Design review of a minibinder against a GyrI-like domain

The binder covered a patch of the target, a GyrI-like domain-containing protein from Marinilabiliales, where helices and strands formed an aromatic-rich hollow beside an acidic loop. All structures and changes in binding described here came from computation, and none was measured.

Target sequence: METKKIEKTLVASHSLKTTLSKIYEAVGVIPNKVKEGIEKQNISPVAPQIWNYIDCNGSMDAEFTLEVCIPVDKKGTDTEFISYKELQDFSCEAHTHNGPWSDFVEVYPKLFGELEKQGKAYTGNVREVYHNCDFEDQNKCVTEIQIEVK

Starting binder, 82 residues: GLSLIERLKRAFQRVFILMGKPKGVSEEEYEKAVKGERMEKIYEALIKRYGLENKSPKEIEKIANKGSKKFIDALIEIAREQ

Modelled complex:
């Protein structure tokens, strides 16, 4: 893993409470709705989509906050569905994963094992940055996992 | 392990969310394919259509990962037939 400090990032976001066991049903069409909402305001994405996991302890049934974020270069007008905000500075250990998203069930335990070995304390916050999504061949996907540490 | 349907769900979950609803597909049709009460029947039809009954879990993951869009389009088509 690589030590990184991620600077503040302006995003259009939608926030929801969910569990890991329910996450895909809960997220559903949310990324589409955020993209459509910013498009109606003549705002376009400027960087990869970010899933921001807040207070996520890794338990399948524990509730946490998920933010689906689309980086933008200008702040639009908030609606009931979309909040424009800055994601704060983020000190993390980062891993760039090349391959299918189905690998994550095995990748995350290895990353947390590496943090424990290094004596680094997980804060409860993770970001997934979807650098490349290949729907024809997921082996070409590139996702950066950013685990916040104290 | 995971059942065949559960493995297919895992293979396609992020695809549904990140790819989004295709053009020319109603929101109702899309929801049937991704999270509807009929999802198990739709996945069973997919398995039969593509002859997946005898594939190992690892083979299914490889097939889904290299053809995710194709299988999503097929799930939506099957949902329309229901």
């Amino acid at each position: 893993m690589e030590t990184k400090k991620i600077e503040k990032t302006l995003v259009a976001s939608h926030s929801l409470k969910t569990t890991l066991s329910k996450i895909y049903e809960a997220v559903g069409v949310i990324p589409n709705k955020v993209k459509e909402g910013i498009e109606k305001q003549n705002i376009s994405p400027v960087a990869p989509q970010i899933w921001n996991y807040i207070d996520c302890n890794g338990s399948m049934d524990a509730e946490f906050t998920l933010e689906v974020c689309i980086p933008v270069d200008k702040k639009g007008t908030d609606t009931e569905f979309i909040s424009y905000k800055e994601l704060q500075d983020f000190s993390c250990e980062a891993h760039t994963h090349n391959g299918p998203w189905s690998d994550f069930v095995e990748v995350y335990p290895k990353l947390f094992g590496e943090l424990e070995k290094q004596g680094k304390a997980y804060t409860g916050n993770v970001r997934e940055v979807y650098h490349n999504c290949d729907f024809e061949d997921q082996n070409k996907c590139v996702t950066e996992i950013q685990i916040e540490v104290k | 392990g995971l059942s065949l349907i559960e493995r297919l769900k895992r293979a396609f979950q992020r695809v549904f969310i990140l790819m989004g609803k295709p053009k020319g597909v109603s929101e109702e049709e899309y929801e049937k394919a991704v999270k509807g009460e009929r999802m198990e029947k739709i996945y069973e039809a997919l398995i039969k259509r593509y002859g997946l009954e005898n594939k190992s879990p690892k083979e299914i993951e490889k097939i889904a990962n290299k053809g995710s869009k194709k299988f999503i389009d097929a799930l939506i088509e099957i949902a329309r037939e229901q």

At the start, the binder's first helix lay across the hollow, which was lined by the target's Tyr24, Trp51, Trp101, Tyr130 and Phe135. Binder residues 65 to 69 ran along the target loop from Phe135 to Gln138. Each trial applied one or two swaps to the template, meaning the best design up to that point.

Trial 1. According to the prediction, the M19I variant bound the target less well than the template. Met19, in the binder's first helix, had rested against the target's Phe135, and the isoleucine variant could not be placed with confidence. Isoleucine is also hydrophobic but is shorter and branched, so the site may have needed methionine's reach and flexibility.

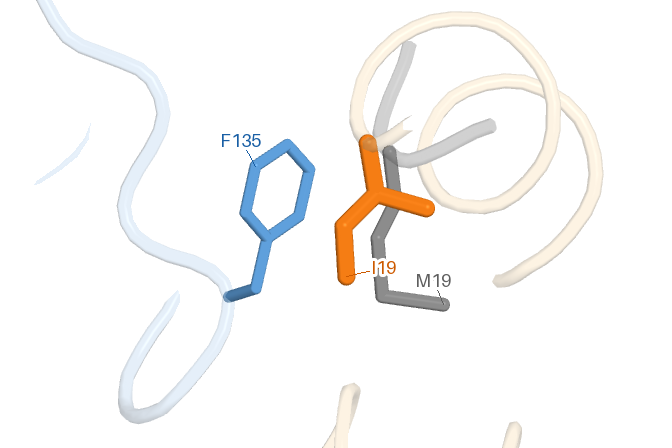
M19I is shown beside the target's Phe135, with the old side chain gray, the new one orange and target residues blue. In every panel, a dashed line is a polar contact in that particular model; the discussion ignores those that don't recur across predictions.

Trial 2. With I17K and L18Y adopted, the target was expected to be held far more weakly. In the first helix, Ile17 had lain against the target's Tyr24, Val27, Gly28, Pro31 and Trp51, and Leu18 among Trp51, Trp101, Tyr130 and Phe135. No reliable complex emerged. Burying a charge or crowding the hollow with a large ring could each have been responsible.

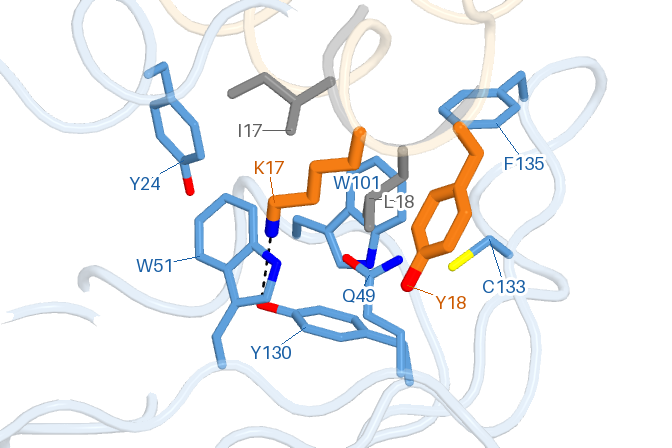
I17K and L18Y are shown with target residues including Tyr24, Trp51, Trp101, Tyr130 and Phe135.

Trial 3. Following S68T, the complex showed greatly improved predicted binding. Ser68, in the binder's fifth helix, had made a hydrogen bond to the target's Gln138. Threonine kept it, settled against Phe135 and Gln138, and added a backbone-to-backbone hydrogen bond with Glu136. Its extra methyl group probably seated this segment more snugly on the loop while preserving the hydroxyl. Elsewhere, the binder's Arg10 gained contact with the target's Tyr24 and the Leu20 backbone, and its Val34 reached Gly28, although its Lys66 drew away from Asp137. This variant became the template.

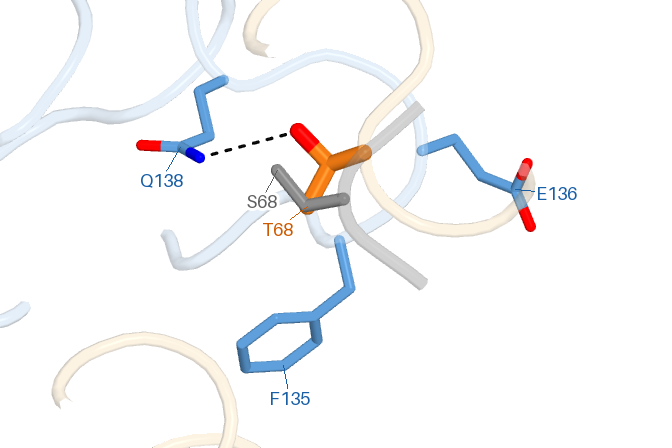
S68T is shown with the target's Phe135, Glu136 and Gln138.

Trial 4. The variant carrying G20V and K21R lost a great deal of computed affinity. Both positions, in the loop after the binder's first helix, had only grazed the target's Asn32. Val20 now brushed Lys35 too, while Arg21 formed a salt bridge with Glu36 and a backbone hydrogen bond to Asn32. Other backbone bonds appeared, but the binder's Arg10 lost the target's Leu20 and Tyr24. Replacing a glycine at the end of a helix may have strained the turn, though the swaps were not tested separately.

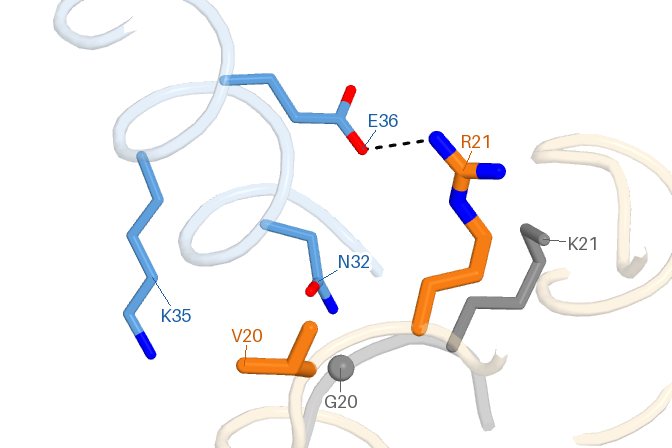
G20V and K21R are shown with the target's Asn32, Lys35 and Glu36.

Trial 5. The binder bearing K69F fell far short of the template in the prediction. Lys69, in the fifth helix, had lain against the target's Glu136 and shared a backbone hydrogen bond with Phe135. Phenylalanine retained both and added packing on Phe135, so the contacts did not explain the loss. A flexible, positive side chain may simply have suited this acidic loop better than a hydrophobic one.

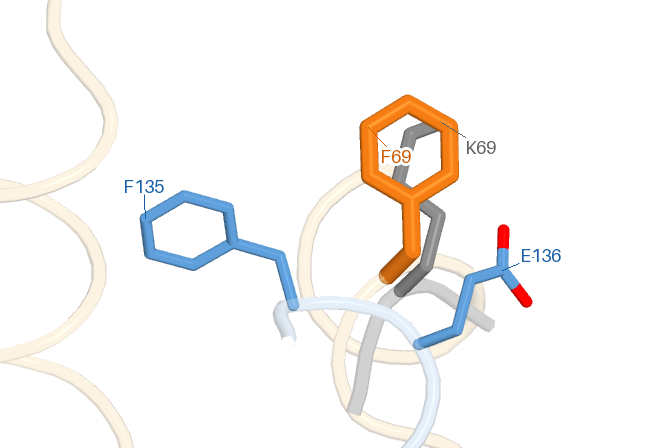
K69F is shown with the target's Phe135 and Glu136.

Trial 6. The prediction had the Q13R and N65Q variant binding less well than the template. Arg13, in the first helix, leaned on the target's Tyr24 as glutamine had. Gln65, in the fourth, kept asparagine's contact with Pro100 and Gln138 and its hydrogen bonds to Ser102 and the Gln138 backbone. The differences lay elsewhere: despite new backbone bonds, the binder's Arg10 let go of Leu20 and Tyr24, and its Glu27 came near the target's like-charged Glu36. The longer side chains may have shifted the binder's seating.

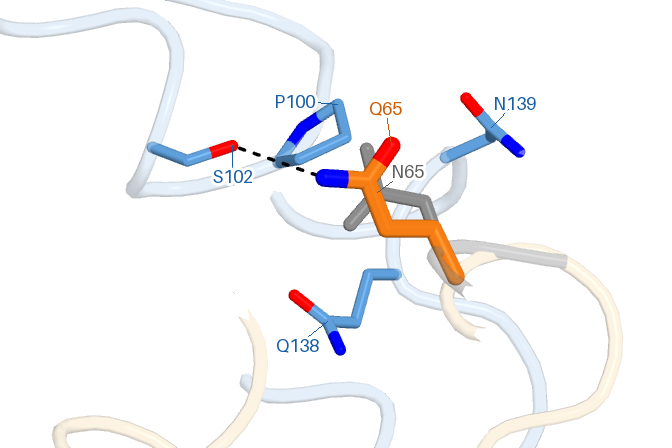
N65Q is shown with the target's Pro100, Ser102, Gln138 and Asn139.

Trial 7. Adopting E61A and K69I was predicted to leave the target much more loosely held. Glu61, in the binder's fourth helix, had only skimmed the target's Ser102, whereas Lys69 had engaged Phe135 and Glu136. The variant had no dependable placement. The result agreed with trial 5 in suggesting that hydrophobic residues suited position 69 poorly, but the alanine could also have contributed.

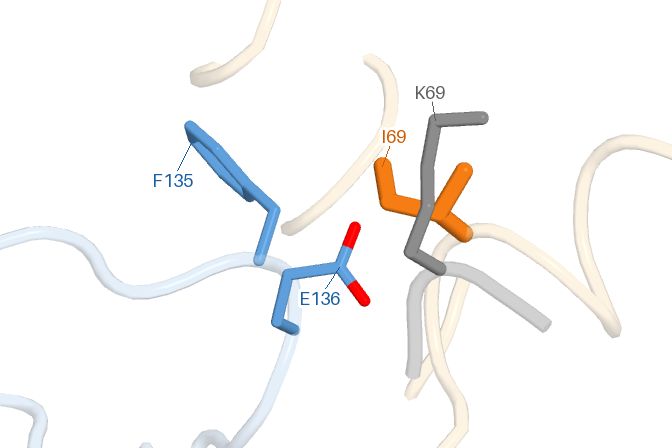
K69I is shown with the target's Phe135 and Glu136.

Trial 8. After L18I and E31N, modelled binding was severely impaired. Ile18 touched the same aromatic target residues as leucine, plus Cys133, while Asn31 in the second helix gave up a faint contact with the target's Val29. The binder's Arg14 gained a hydrogen bond to Tyr53, but its Arg10 and Val34 lost their holds on the target. Isoleucine branches closer to the backbone than leucine and may have displaced the first helix, although its effect was not isolated.

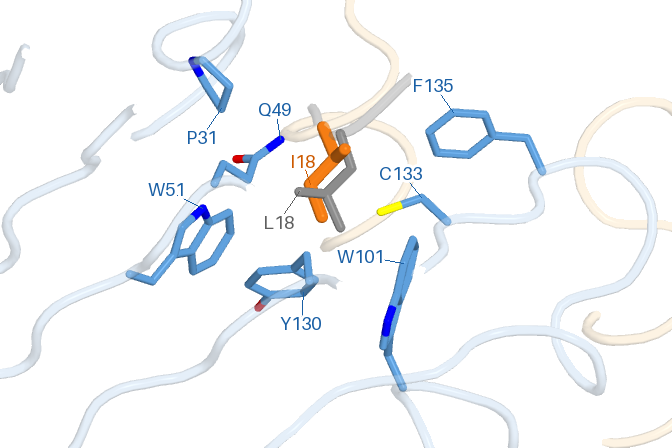
L18I is shown with target residues including Trp51, Trp101, Tyr130, Cys133 and Phe135.

Trial 9. The M19L and K66T variant suffered a large drop in predicted affinity. Met19 had been in contact with the target's Phe135, and Lys66, in the fourth helix, had hovered near Glu136, Asp137 and Asn139. No trustworthy pose was found. Leucine may have been another poor stand-in for unbranched methionine, and threonine removed a positive charge beside the acidic loop.

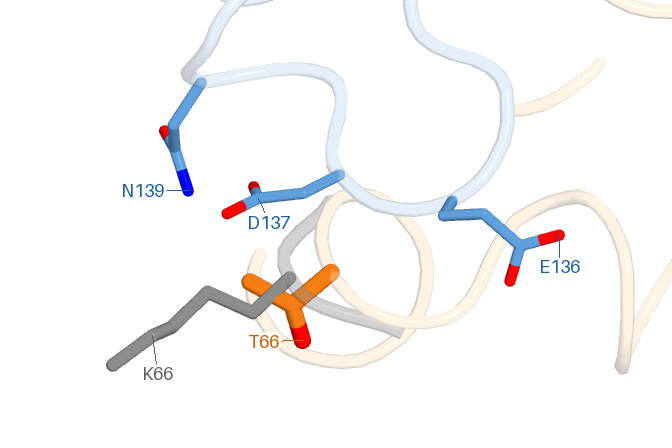
K66T is shown with the target's Glu136, Asp137 and Asn139.

Trial 10. The binder with L18E and K66N was computed to underperform the template by a wide margin. Its position on the target was uncertain, so no new contacts could be read. Glutamate in place of Leu18 would have put a carboxylate among the target's aromatic rings, where shedding its water was likely to be costly. Asparagine also took away Lys66's charge near the target's Asp137.

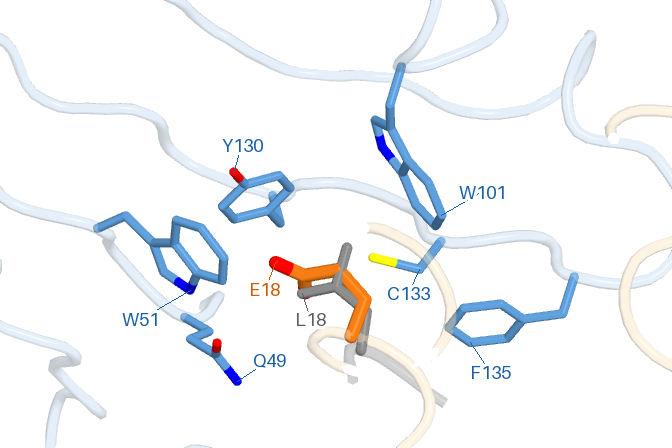
L18E is shown with target residues including Trp51, Trp101, Tyr130 and Phe135.

Trial 11. According to the prediction, the E61Q and G67A variant bound far better than the template. Gln61 pressed against the target's Ser102, which glutamate had scarcely reached. Ala67, in the short link between the fourth and fifth helices, stayed at the fringe of Glu136, and the binder's Val15 lost contact with Phe135. These small changes hardly accounted for so large a gain. Removing a negative charge near an acidic surface may have helped, as may stiffening the link with alanine. Both swaps were carried forward.

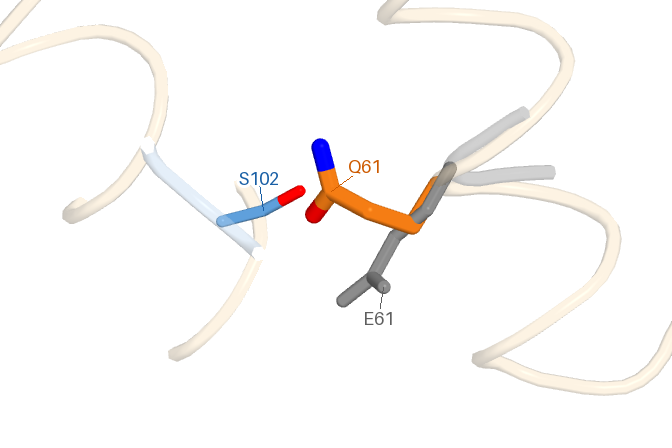
E61Q is shown with the target's Ser102.

Trial 12. With A11L and N54D in place, the target was expected to be held more tightly. Ala11, in the first helix, had no lasting contact in the template, whereas leucine reached the target's Trp101 and Ser102. Position 54, in a binder loop, stayed clear of the target before and after. The binder's Val15 regained Phe135, its Thr68 now hydrogen-bonded to the backbone of Gln138, and its Arg10 lost a bond to Ser21. Leucine filling space at the hollow's edge was a plausible cause, though an indirect effect of Asp54 could not be excluded. Both joined the template.

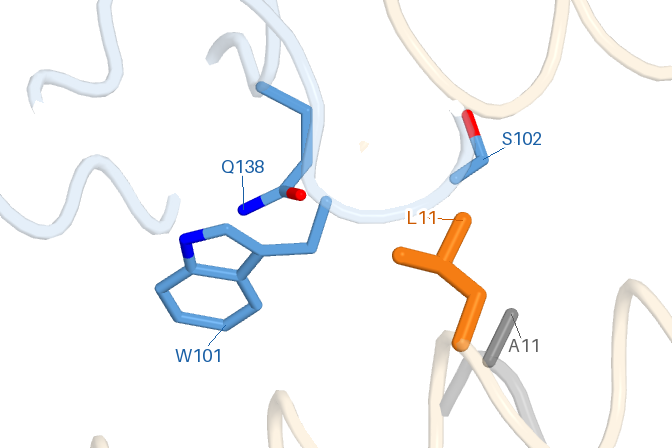
A11L is shown with the target's Trp101, Ser102 and Gln138.

Trial 13. Following R10Y and L18Y, the complex showed sharply impaired predicted binding. Arg10, in the first helix, had lain along the target's Tyr24 and hydrogen-bonded to the Leu20 backbone, while Leu18 had occupied the hollow. As in trial 2, a design with Tyr18 yielded no convincing pose. The ring was perhaps too large, but the loss of Arg10 offered a second explanation.

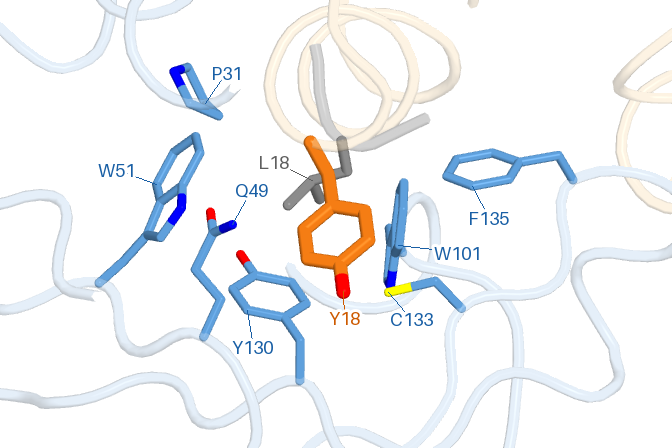
L18Y is shown with target residues including Trp51, Trp101, Tyr130 and Phe135.

Trial 14. The V34W and K66N variant gave up much of its modelled affinity. Trp34, in the second helix, kept valine's contact with the target's Gly28 and extended to Tyr24. Lys66 by then formed a salt bridge with Asp137, which asparagine exchanged for a hydrogen bond to Asn139. The binder's Arg10 lost Leu20 and Tyr24, and its Leu11 lost Trp101. The bulky indole may have nudged the first helix aside, and the missing salt bridge may have added to the cost.

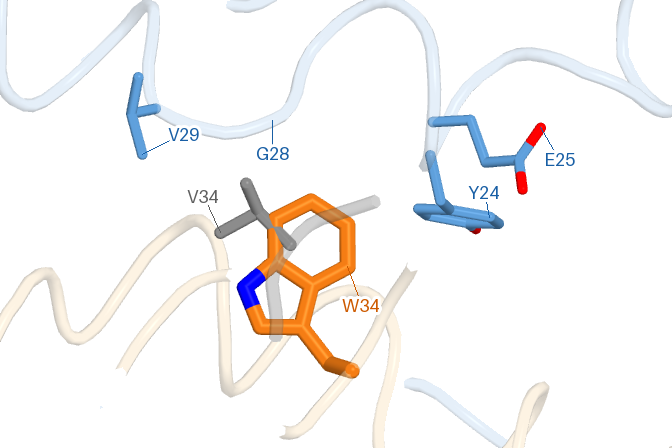
V34W is shown with the target's Tyr24, Glu25, Gly28 and Val29, with the old binder laid onto the new pose.

Trial 15. The binder bearing M19V was predicted to trail the template badly. Valine still touched the target's Phe135, but further along the helix Leu11 came off Trp101 and Ser102, and Arg10 lost its bond to Leu20. The binder also moved toward the target's Asn32 and Lys35, bringing its Glu27 near the target's Glu36. A short, branched residue may have reached Phe135 only by tilting the helix, which fitted the results with isoleucine and leucine.

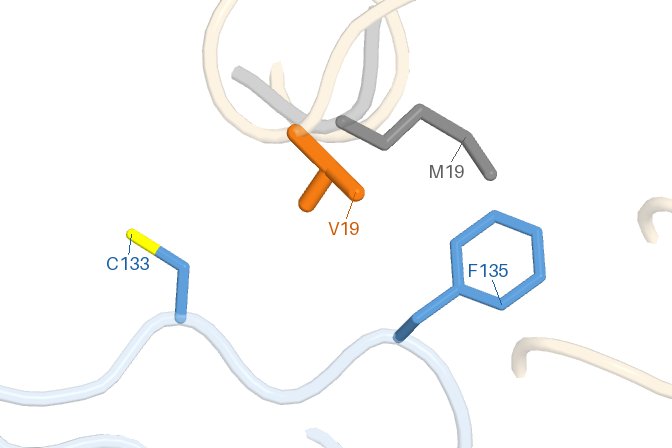
M19V is shown with the target's Cys133 and Phe135.

Trial 16. The prediction put the T68K variant far below the template in binding. Thr68 had nestled against the target's Phe135, Glu136 and Gln138, hydrogen-bonding to the loop's backbone. With lysine, no bound arrangement was credible. Despite the acidic neighbors, this position probably had room only for a compact residue such as serine or threonine.

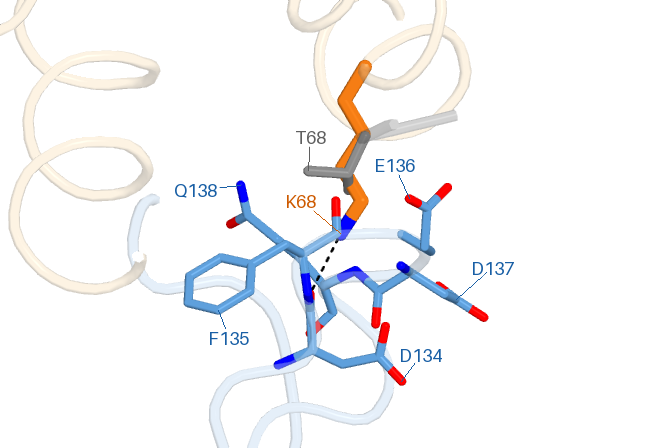
T68K is shown with the target loop from Asp134 to Gln138.

The best design was the one from trial 12, which carried A11L, N54D, E61Q, G67A and S68T. It was predicted to bind far better than the starting binder, with a confidently modelled interface.

Final binder: GLSLIERLKRLFQRVFILMGKPKGVSEEEYEKAVKGERMEKIYEALIKRYGLEDKSPKEIQKIANKATKKFIDALIEIAREQ

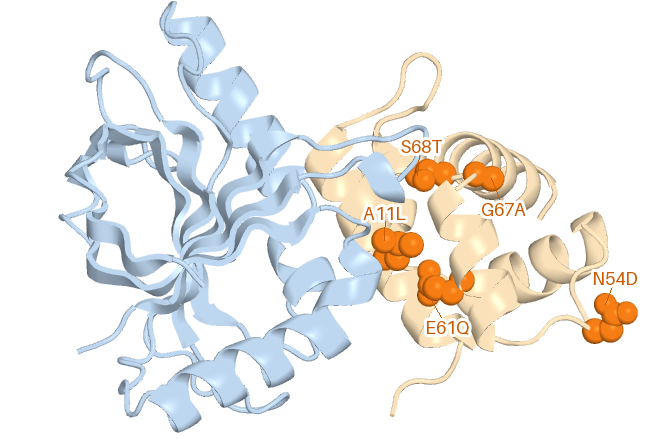
The final complex is shown with the target pale blue, the binder pale orange and the side chains that differ from the start as orange spheres.

In the aromatic hollow, the predictions favored a binder helix with closely fitted hydrophobic residues: Leu11 on the target's Trp101, Ile17 between Tyr24 and Trp51, Leu18 in the center and unbranched Met19 on Phe135. Every design that replaced Leu18 fared much worse, though always with a second swap. The binder's Arg14, never varied, paired with the target's Glu128 and hydrogen-bonded to Tyr24 and Tyr130, and several weaker designs loosened the neighboring hold of Arg10.

Along the acidic loop, the predictions favored a small hydroxyl-bearing residue at binder position 68, threonine over serine, with lysines at 66 and 69 and backbone hydrogen bonds from 65, 68 and 69. Neutral Gln61 and Ala67 were favored as a pair. The changes to avoid were branching at 19, a long side chain at 68, a hydrophobic one at 69 and, on the evidence of paired swaps, charge or extra bulk at 17 and 18.